The target is a YciI family protein from Acidobacteriaceae, and the chain shown may be one domain of it.

Target sequence: MSSSSPKRPDVPRNLKPYFLCLLKKGPRWNITEGNEDLMPKYLAWLRSETEARRILFAGPVTDRGDIIGIAVLAADTADEASAIADANPGIESGHFLAELHPCFLPALDGVKVEY

The binder is a nanobody, a single antibody domain that reaches its target mainly through three variable loops, CDR1, CDR2 and CDR3. Residues are numbered sequentially along each chain, not by an antibody scheme.

Starting binder, the first reference: QVQLVESGGGLVQAGGSLRLSCAVSGRFFSRLDSGWFRQAPGKEREFVATIDAVDGSTLYADSVKGRFTISRDTAKNMVFLQMNSLKIEDTALYYCAVGIPWFDIPFVSKATFDYWGQGTQVTVSS

The two are predicted to dock like this:
């Protein structure tokens, strides 16, 4: 009968490569002295990376578990993804930990973040 | 879009009490942090109290601890501030606010709030 159907007709046709970043509590999560400006620095960095389109979108995970945030990175390689994540001021200070996973997602060219 | 309307302000003598109310629109109220802020003439807006969306824990400015109590009713989409033992220094425009519960490392930062009411005036006289 049909000779041209895709093997998996329910798979989206516009999957593109990205990196999923799970932001986690780092070893210094509970160290507060001298780090009172960390969250403003992190949010400013996040906005800068989002405006540069290196981070497509990000947001907090609000269930108070070990995963505190999620982001999707526009990177072709693991080295590029690591370079984006390592520039996070909370990663540098040890308060956050980034867990990076290569993934495929529908094209995210049209996602916009408003400030 | 979330809208907030404060009520319950007014003129009160020092030592008196007032209860502020804030009606919050929207289906996501129970997932938002809630707070009260105030601004006296010529001063910057300052934090008064917050209640955490997830565990209901409260935090108060040192200047109001023991005198003010924040609470909420998630079934009615209401936030409250009970203000007792009022002082002349408590005179201000009081704002209700709700916001996305961003993570903070413990004891470092208070959440920023995304949605604000227009404020209700509290005036404490001697």
């Amino acid at each position: 009968m049909s000779s041209s159907s895709p093997k998996r007709p329910d798979v989206p046709r516009n999957l593109k490569p990205y990196f999923l970043c799970l932001l986690k509590k780092g070893p210094r999560w509970n160290i507060t002295e001298g780090n009172e400006d960390l969250m403003p620095k992190y949010l400013a960095w996040l906005r800068s990376e989002t405006e540069a389109r290196r981070i497509l979108f990000a947001g907090p995970v609000t269930d108070r578990g070990d995963i505190i945030g999620i982001a999707v990175l526009a990177a072709d390689t693991a080295d590029e993804a690591s370079a984006i994540a390592d520039a996070n001021p909370g990663i540098e200070s040890g308060h956050f930990l980034a867990e990076l996973h290569p993934c495929f997602l529908p094209a995210l060219d049209g996602v916009k973040v408003e400030y | 879009q979330v809208q907030l309307v404060e009520s319950g302000g007014g003129l009160v003598q020092a030592g008196g009490s007032l209860r502020l109310s804030c009606a919050v629109s929207g289906r996501f109220f129970s997932r938002l942090d809630s707070g009260w802020f105030r601004q006296a003439p010529g001063k910057e807006r300052e934090f008064v109290a917050t209640i955490d969306a997830v565990d209901g824990s409260t935090l108060y400015a040192d200047s109001v601890k023991g005198r003010f109590t924040i609470s909420r009713d998630t079934a009615k989409n209401m936030v409250f501030l009970q203000m007792n033992s009022l002082k002349i220094e408590d005179t201000a425009l009081y704002y209700c606010a709700v916001g996305i519960p961003w993570f903070d490392i413990p004891f470092v930062s208070k959440a920023t709030f995304d949605y604000w009411g227009q404020g209700t005036q509290v005036t404490v006289s001697s």

The site on the target is a largely greasy hollow with a polar rim. Helices supply N35, E36, L38, M39, P40, Y42, L43 and L46. Strands supply L23, G59, P60, I68 and F96, and loops add W29, T32, T62 and R64.

In the starting design, CDR3 does most of the work. Binder F103 sits deepest, packed among target L23, W29, M39, Y42, P60, I68 and F96. Beside it, binder W102 covers L43, G59 and P60, while I100 rests on P60 and P101 on T62. Further along the loop, I105 touches W29, L38 and H95, P106 touches W29, N30 and T32, and F107 touches T32. CDR2 holds the charged edge: binder D52 forms a salt bridge with target R64, and V54 packs against the same arginine.

All structures and binding outcomes here are computed estimates; nothing has been measured.

## Trial 1: P101→I / F103→Y

This mutant swaps two CDR3 neighbors, P101→I and F103→Y. It is predicted to be deleterious, so the starting design stays the reference.

In the reference, P101 lies on target T62 and F103 fills the greasy hollow. In the mutant, neither new side chain settles into a position the model can be sure of. Tyrosine keeps the aromatic ring but adds a hydroxyl, which may be unwelcome among so many nonpolar neighbors. Because the swaps come together, the loss cannot be assigned to either one.

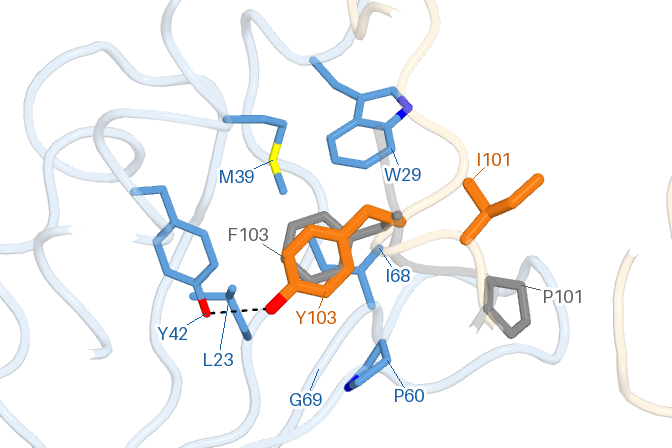
Close-up of P101→I and F103→Y, with the old side chains gray, the new ones orange, and target residues L23, W29, M39, Y42, P60, I68 and G69 blue. Each close-up shows one of several predicted models, with close polar atoms joined by dashes; the description keeps to bonds found in a majority of the models.

## Trial 2: W102→L / F103→N

Here the two large aromatics at the tip of CDR3 change together, W102→L and F103→N. The mutant is predicted to be deleterious, and the reference is unchanged.

W102 had covered target L43, G59 and P60, and F103 had occupied the hollow beside it. Neither replacement is placed with confidence. The pair gives up two aromatic rings and puts a polar amide where a greasy ring had been, a likely reason for the loss. How much belongs to W102→L alone remains unknown.

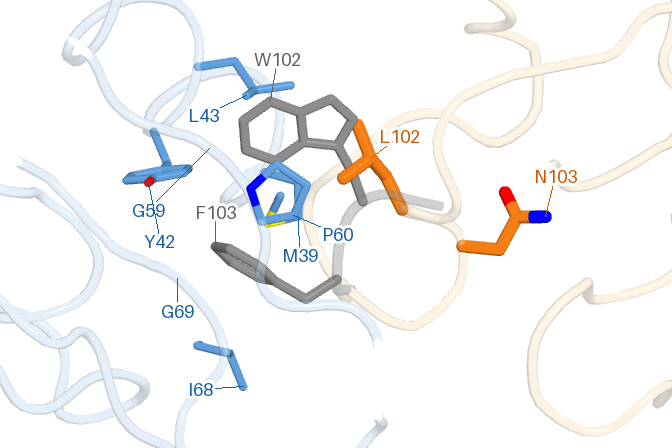
Close-up of W102→L and F103→N, the mutant laid onto the earlier design's pose, with target residues M39, Y42, L43, G59, P60, I68 and G69 drawn.

## Trial 3: P101→L

P101→L is tried by itself, and it too is predicted to be deleterious. The reference keeps its proline.

Binder P101 rests on target T62, near the R64 edge of the site. Leucine is just as greasy, yet the model finds no dependable placement for it. Proline is the more rigid residue, so the swap may loosen the loop that presents W102 and F103. That is an inference; the contacts show only that the touch on T62 is no longer reliably modelled.

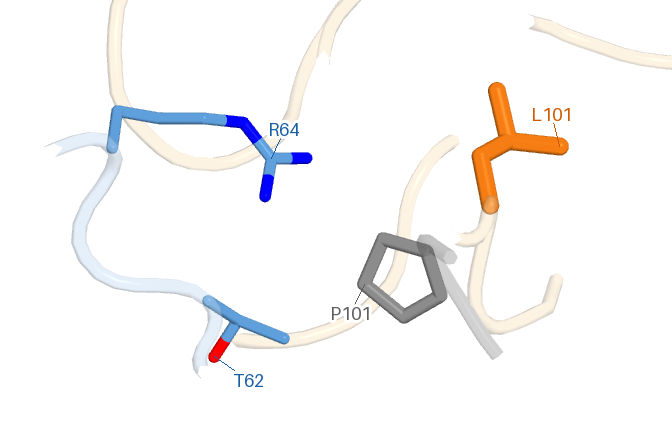
Close-up of P101→L, with target residues T62 and R64 drawn.

## Trial 4: F107→N

Further along CDR3, F107→N exchanges an aromatic ring for a small polar amide. The predicted effect is neutral, and the swap is not carried forward.

F107 has only one contact in this reference, with target T32. N107 has no lasting contact, and binder F103 also loses its touch on W29. With so little resting on F107 in this pose, there may be little to lose by replacing it.

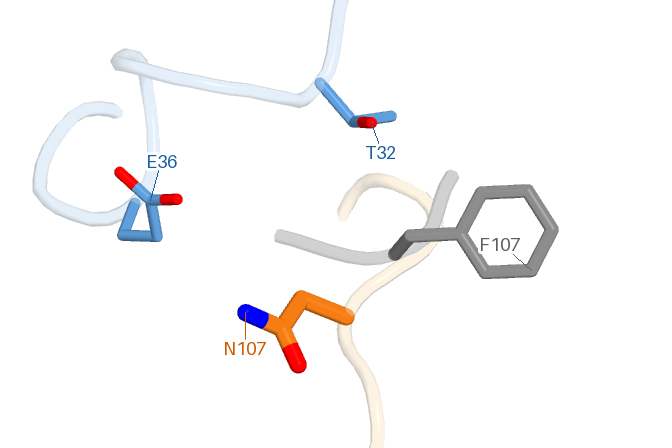
Close-up of F107→N, with target residues T32 and E36 drawn.

## Trial 5: I105→V

I105→V trims a greasy side chain slightly while keeping its character. It is predicted to be neutral, and the reference stands.

I105 touches target W29, L38 and H95. The shorter valine holds none of them steadily, yet the prediction hardly moves. Those contacts therefore seem to contribute little.

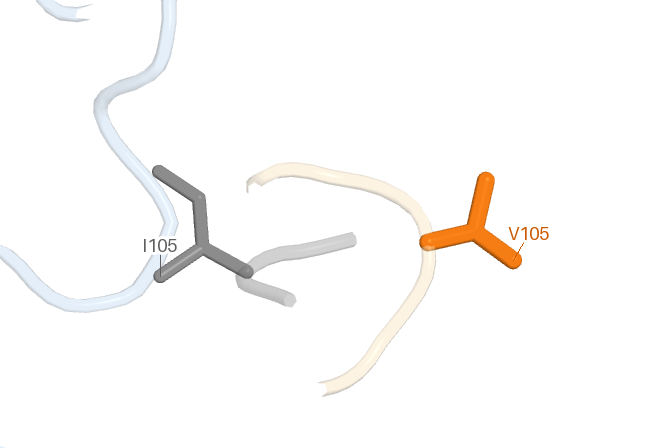
Close-up of I105→V, the old binder laid onto the new pose, with no target residue close enough to be drawn.

## Trial 6: I105→K

The same position now takes a long, positively charged side chain. I105→K is also predicted to be neutral, and isoleucine remains in the reference.

K105 makes no steady contact with the target, but its neighbors shift. Binder D104 gains a salt bridge with target K25 and a hydrogen bond to W29. F107 moves its packing from T32 to W29, while F103 loses L23. These gains and losses may roughly cancel.

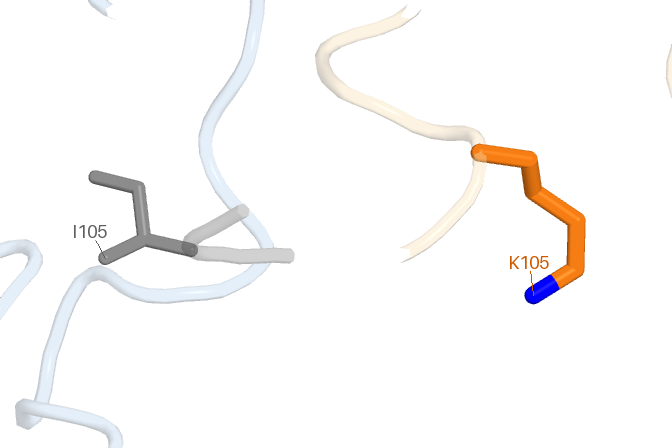
Close-up of I105→K, the old binder laid onto the new pose, with no target residue close enough to be drawn.

## Trial 7: D114→A

D114→A removes a negative charge near the end of CDR3. This mutant is predicted to be beneficial and becomes the new reference.

Neither D114 nor A114 has a steady contact with the target. The one recorded gain is nearby, where binder T112 now packs against target M39. Losing the charge may let this end of the loop sit more easily by a greasy surface, but a single added contact does not fully explain the result.

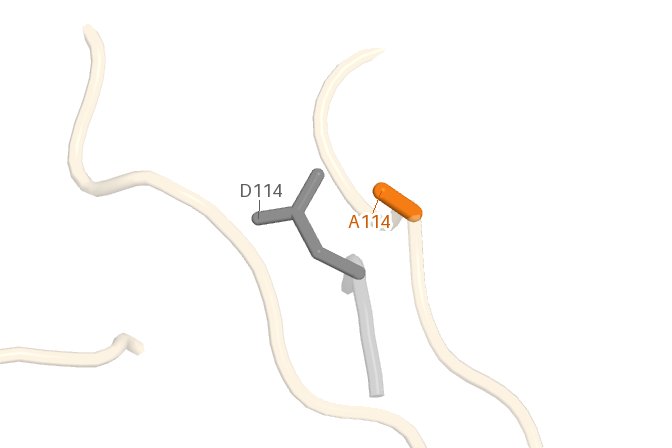
Close-up of D114→A, with no target residue close enough to be drawn.

## Trial 8: S109→D

With A114 in place, S109→D puts a negative charge back into the later part of CDR3. It is predicted to be deleterious, and S109 is kept.

S109 is a small residue lying against target M39. D109 shifts to target P40 instead. Neither neighbor offers a charge to pair with the new carboxylate, which is a plausible cost of the swap.

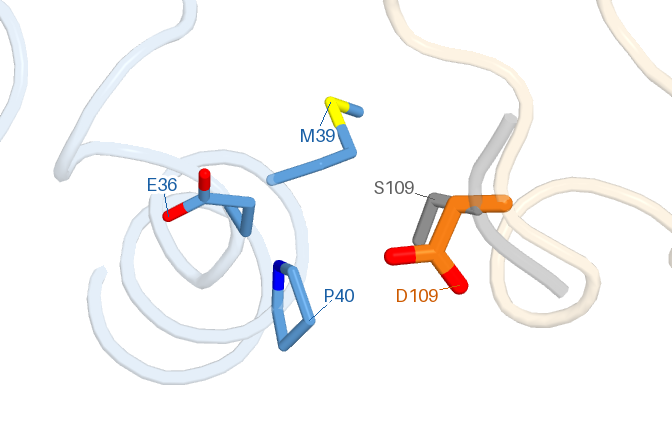
Close-up of S109→D, with target residues E36, M39 and P40 drawn.

## Trial 9: I105→E

Position 105 is tested again, this time with a negative charge. I105→E is predicted to be deleterious, so the reference does not change.

In the current reference I105 touches only target W29, and E105 has no steady contact. F107 gains W29, L38 and H95, but W102 loses L46, F103 loses L23 and P106 loses T32. Lost contact at 105 cannot be the whole story, because valine and lysine also lost theirs and came out neutral, though in the earlier reference. The acidic charge may be what this spot tolerates poorly.

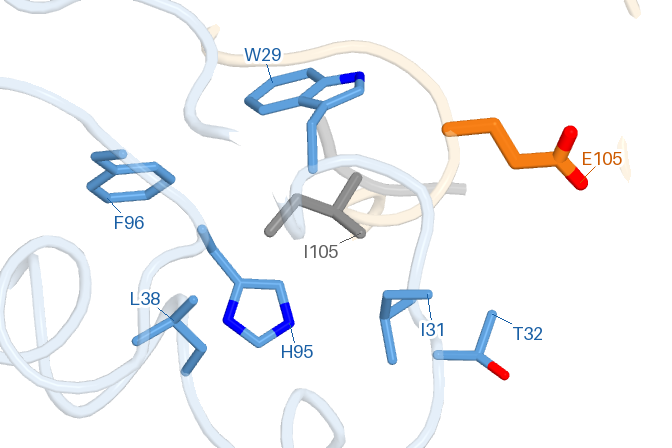
Close-up of I105→E, with target residues W29, I31, T32, L38, H95 and F96 drawn.

## Trial 10: F28→Y

F28→Y moves to CDR1 and adds a hydroxyl to an aromatic ring. It is predicted to be neutral, and F28 stays.

Neither the phenylalanine nor the tyrosine has a steady contact with the target. A small change away from the interface would be expected to matter little.

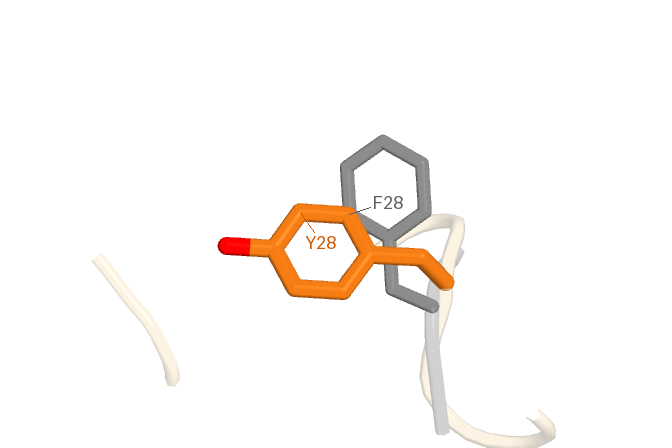
Close-up of F28→Y, with no target residue close enough to be drawn.

## Trial 11: F103→L

F103→L tests the central position alone, keeping it greasy but removing the ring. The mutant is predicted to be deleterious, and F103 remains.

In the reference, F103 packs on target L23, W29, M39, Y42, I68 and F96. L103 keeps W29, M39, I68 and F96 but loses L23 and Y42. Binder D104 gains a salt bridge with R64, which evidently does not make up the difference. The hollow seems to want the breadth of an aromatic ring as well as greasiness.

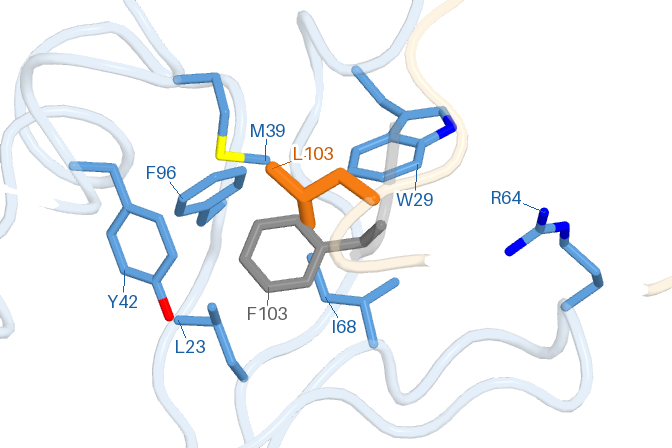
Close-up of F103→L, with target residues L23, W29, M39, Y42, R64, I68 and F96 drawn.

## Trial 12: F28→Y / D52→T

F28→Y returns, now joined by D52→T in CDR2. Together they are predicted to be neutral, and neither is carried forward.

D52 had formed a salt bridge with target R64, while T52 makes only marginal contact with it. Binder D55 and D104 both pick up salt bridges to that arginine. Other losses are the hydrogen bond from the backbone of P101 to R64 and the packing of S109 on M39. The replacement acids may compensate for the missing one.

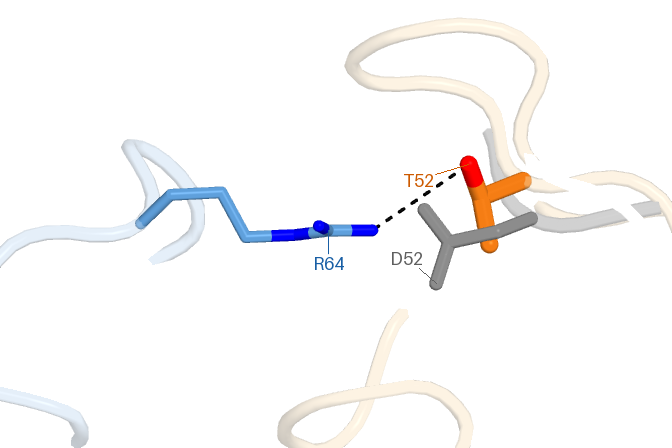
Close-up of D52→T from the double mutant, with target residue R64 drawn.

## Trial 13: P106→T

P106→T replaces a rigid ring in CDR3 with a small side chain that can hydrogen-bond. It is predicted to be beneficial, and the mutant becomes the reference.

P106 packed on target T32. T106 keeps that contact and adds a hydrogen bond to N35. Around it, the backbone of F103 gains a hydrogen bond to R64, and F107 gains W29 and M39 while giving up E36. S109 loses M39. The new polar partnership with N35 is a likely contributor to the gain.

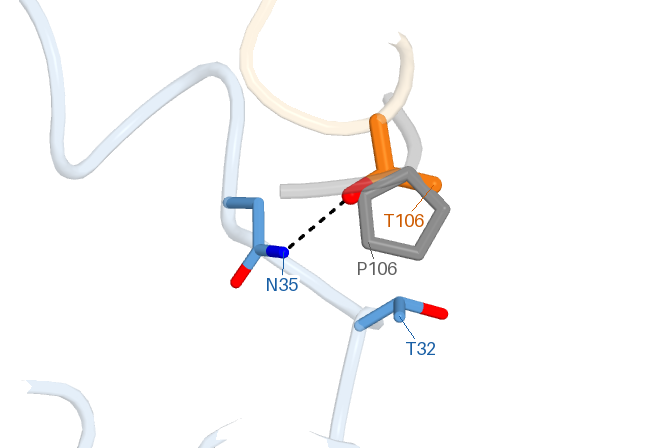
Close-up of P106→T, with target residues T32 and N35 drawn.

## Trial 14: F103→D

F103→D places a negative charge at the center of the interface. It is predicted to be strongly deleterious, and F103 stays in the reference.

The phenylalanine packs on target L23, W29, M39, Y42, I68 and F96, and its backbone hydrogen-bonds R64. The model cannot place D103 with any assurance. Burying a charge among greasy residues is costly, which fits the size of the predicted loss.

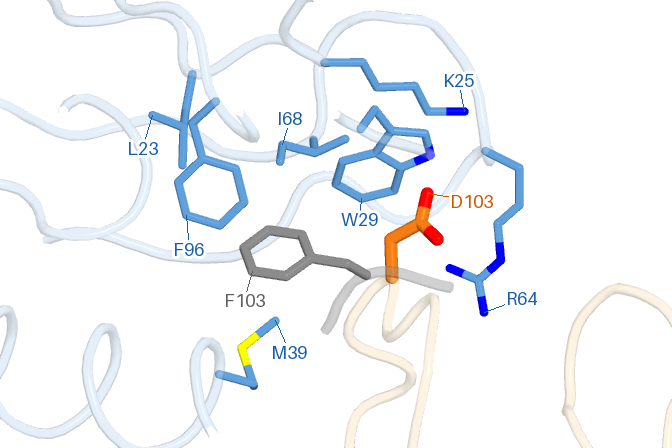
Close-up of F103→D, with target residues L23, K25, W29, M39, R64, I68 and F96 drawn.

## Trial 15: L32→Y / D33→N

Two adjacent CDR1 residues change at once: L32→Y adds a polar aromatic, and D33→N removes a negative charge. The pair is predicted to be beneficial and is carried into the reference.

None of the four side chains, old or new, has a steady contact with the target, and no contact changes elsewhere. The contacts therefore do not explain the gain, nor do they show which swap matters.

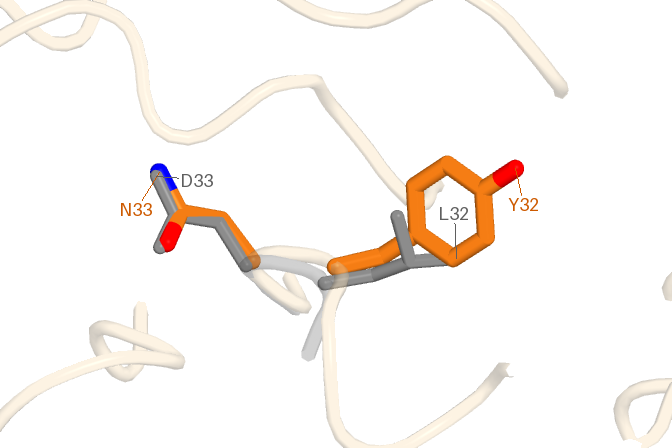
Close-up of L32→Y and D33→N, with no target residue close enough to be drawn.

## Trial 16: F107→L

F107→L removes the aromatic ring at a position that has become busier since it was first tested. It is predicted to be deleterious, and F107 is retained.

F107 now packs on target W29, N35, M39 and F96. L107 holds none of these steadily. T106 also loses both its packing on T32 and its hydrogen bond to N35, and S109 loses E36. F107→N was neutral when the phenylalanine touched only T32, so the ring probably matters more in this later arrangement.

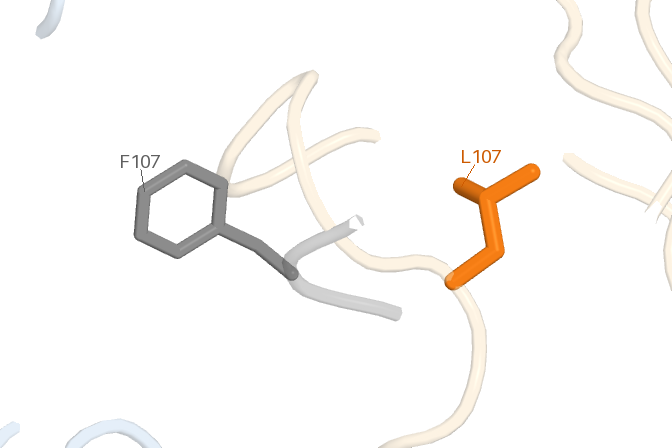
Close-up of F107→L, the old binder laid onto the new pose, with no target residue close enough to be drawn.

## The final design

The overall best is the reference left standing, which carries L32→Y, D33→N, P106→T and D114→A. It is predicted to be far better than the starting design, and its modelled interface is moderately confident.

Final binder: QVQLVESGGGLVQAGGSLRLSCAVSGRFFSRYNSGWFRQAPGKEREFVATIDAVDGSTLYADSVKGRFTISRDTAKNMVFLQMNSLKIEDTALYYCAVGIPWFDITFVSKATFAYWGQGTQVTVSS

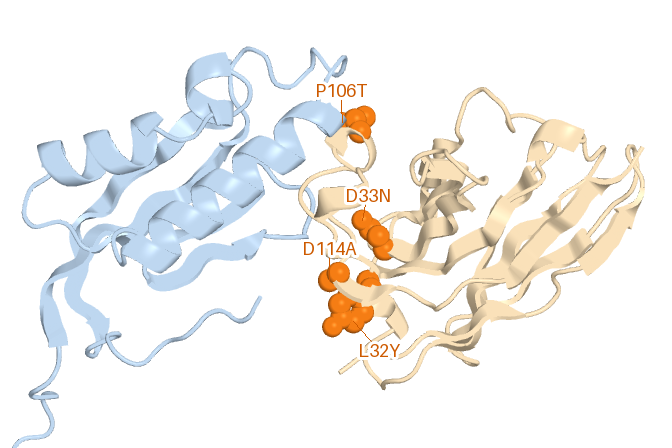
The whole final complex, with the target pale blue, the binder pale orange, and the side chains that differ from the start shown as orange spheres.

## What this target wants from a binder

The predictions favor a CDR3 that fills the greasy hollow with aromatic rings. Position 103 is the center, and phenylalanine is the side chain to keep. Leucine and aspartate each do worse there alone, while tyrosine and asparagine do worse only in company with other swaps. W102 covers M39, Y42, L43, L46, G59 and P60 in the final model, which argues for keeping it, though it was never tested alone.

Proline is favored at 101, beside T62. At 106, threonine is favored for reaching both T32 and N35. An aromatic ring at 107 appears useful once it packs on W29, N35, M39 and F96, although its value depends on the surrounding pose.

R64 favors a nearby acid. D52 fills that role, but other binder acids may be able to cover for it. Elsewhere, negative charge looks risky: it is predicted to hurt at 103, 105 and 109, and removing it at 114 helps. Position 105 otherwise tolerates valine or lysine. The CDR1 pair Y32 and N33 is worth keeping together, with its mechanism still open.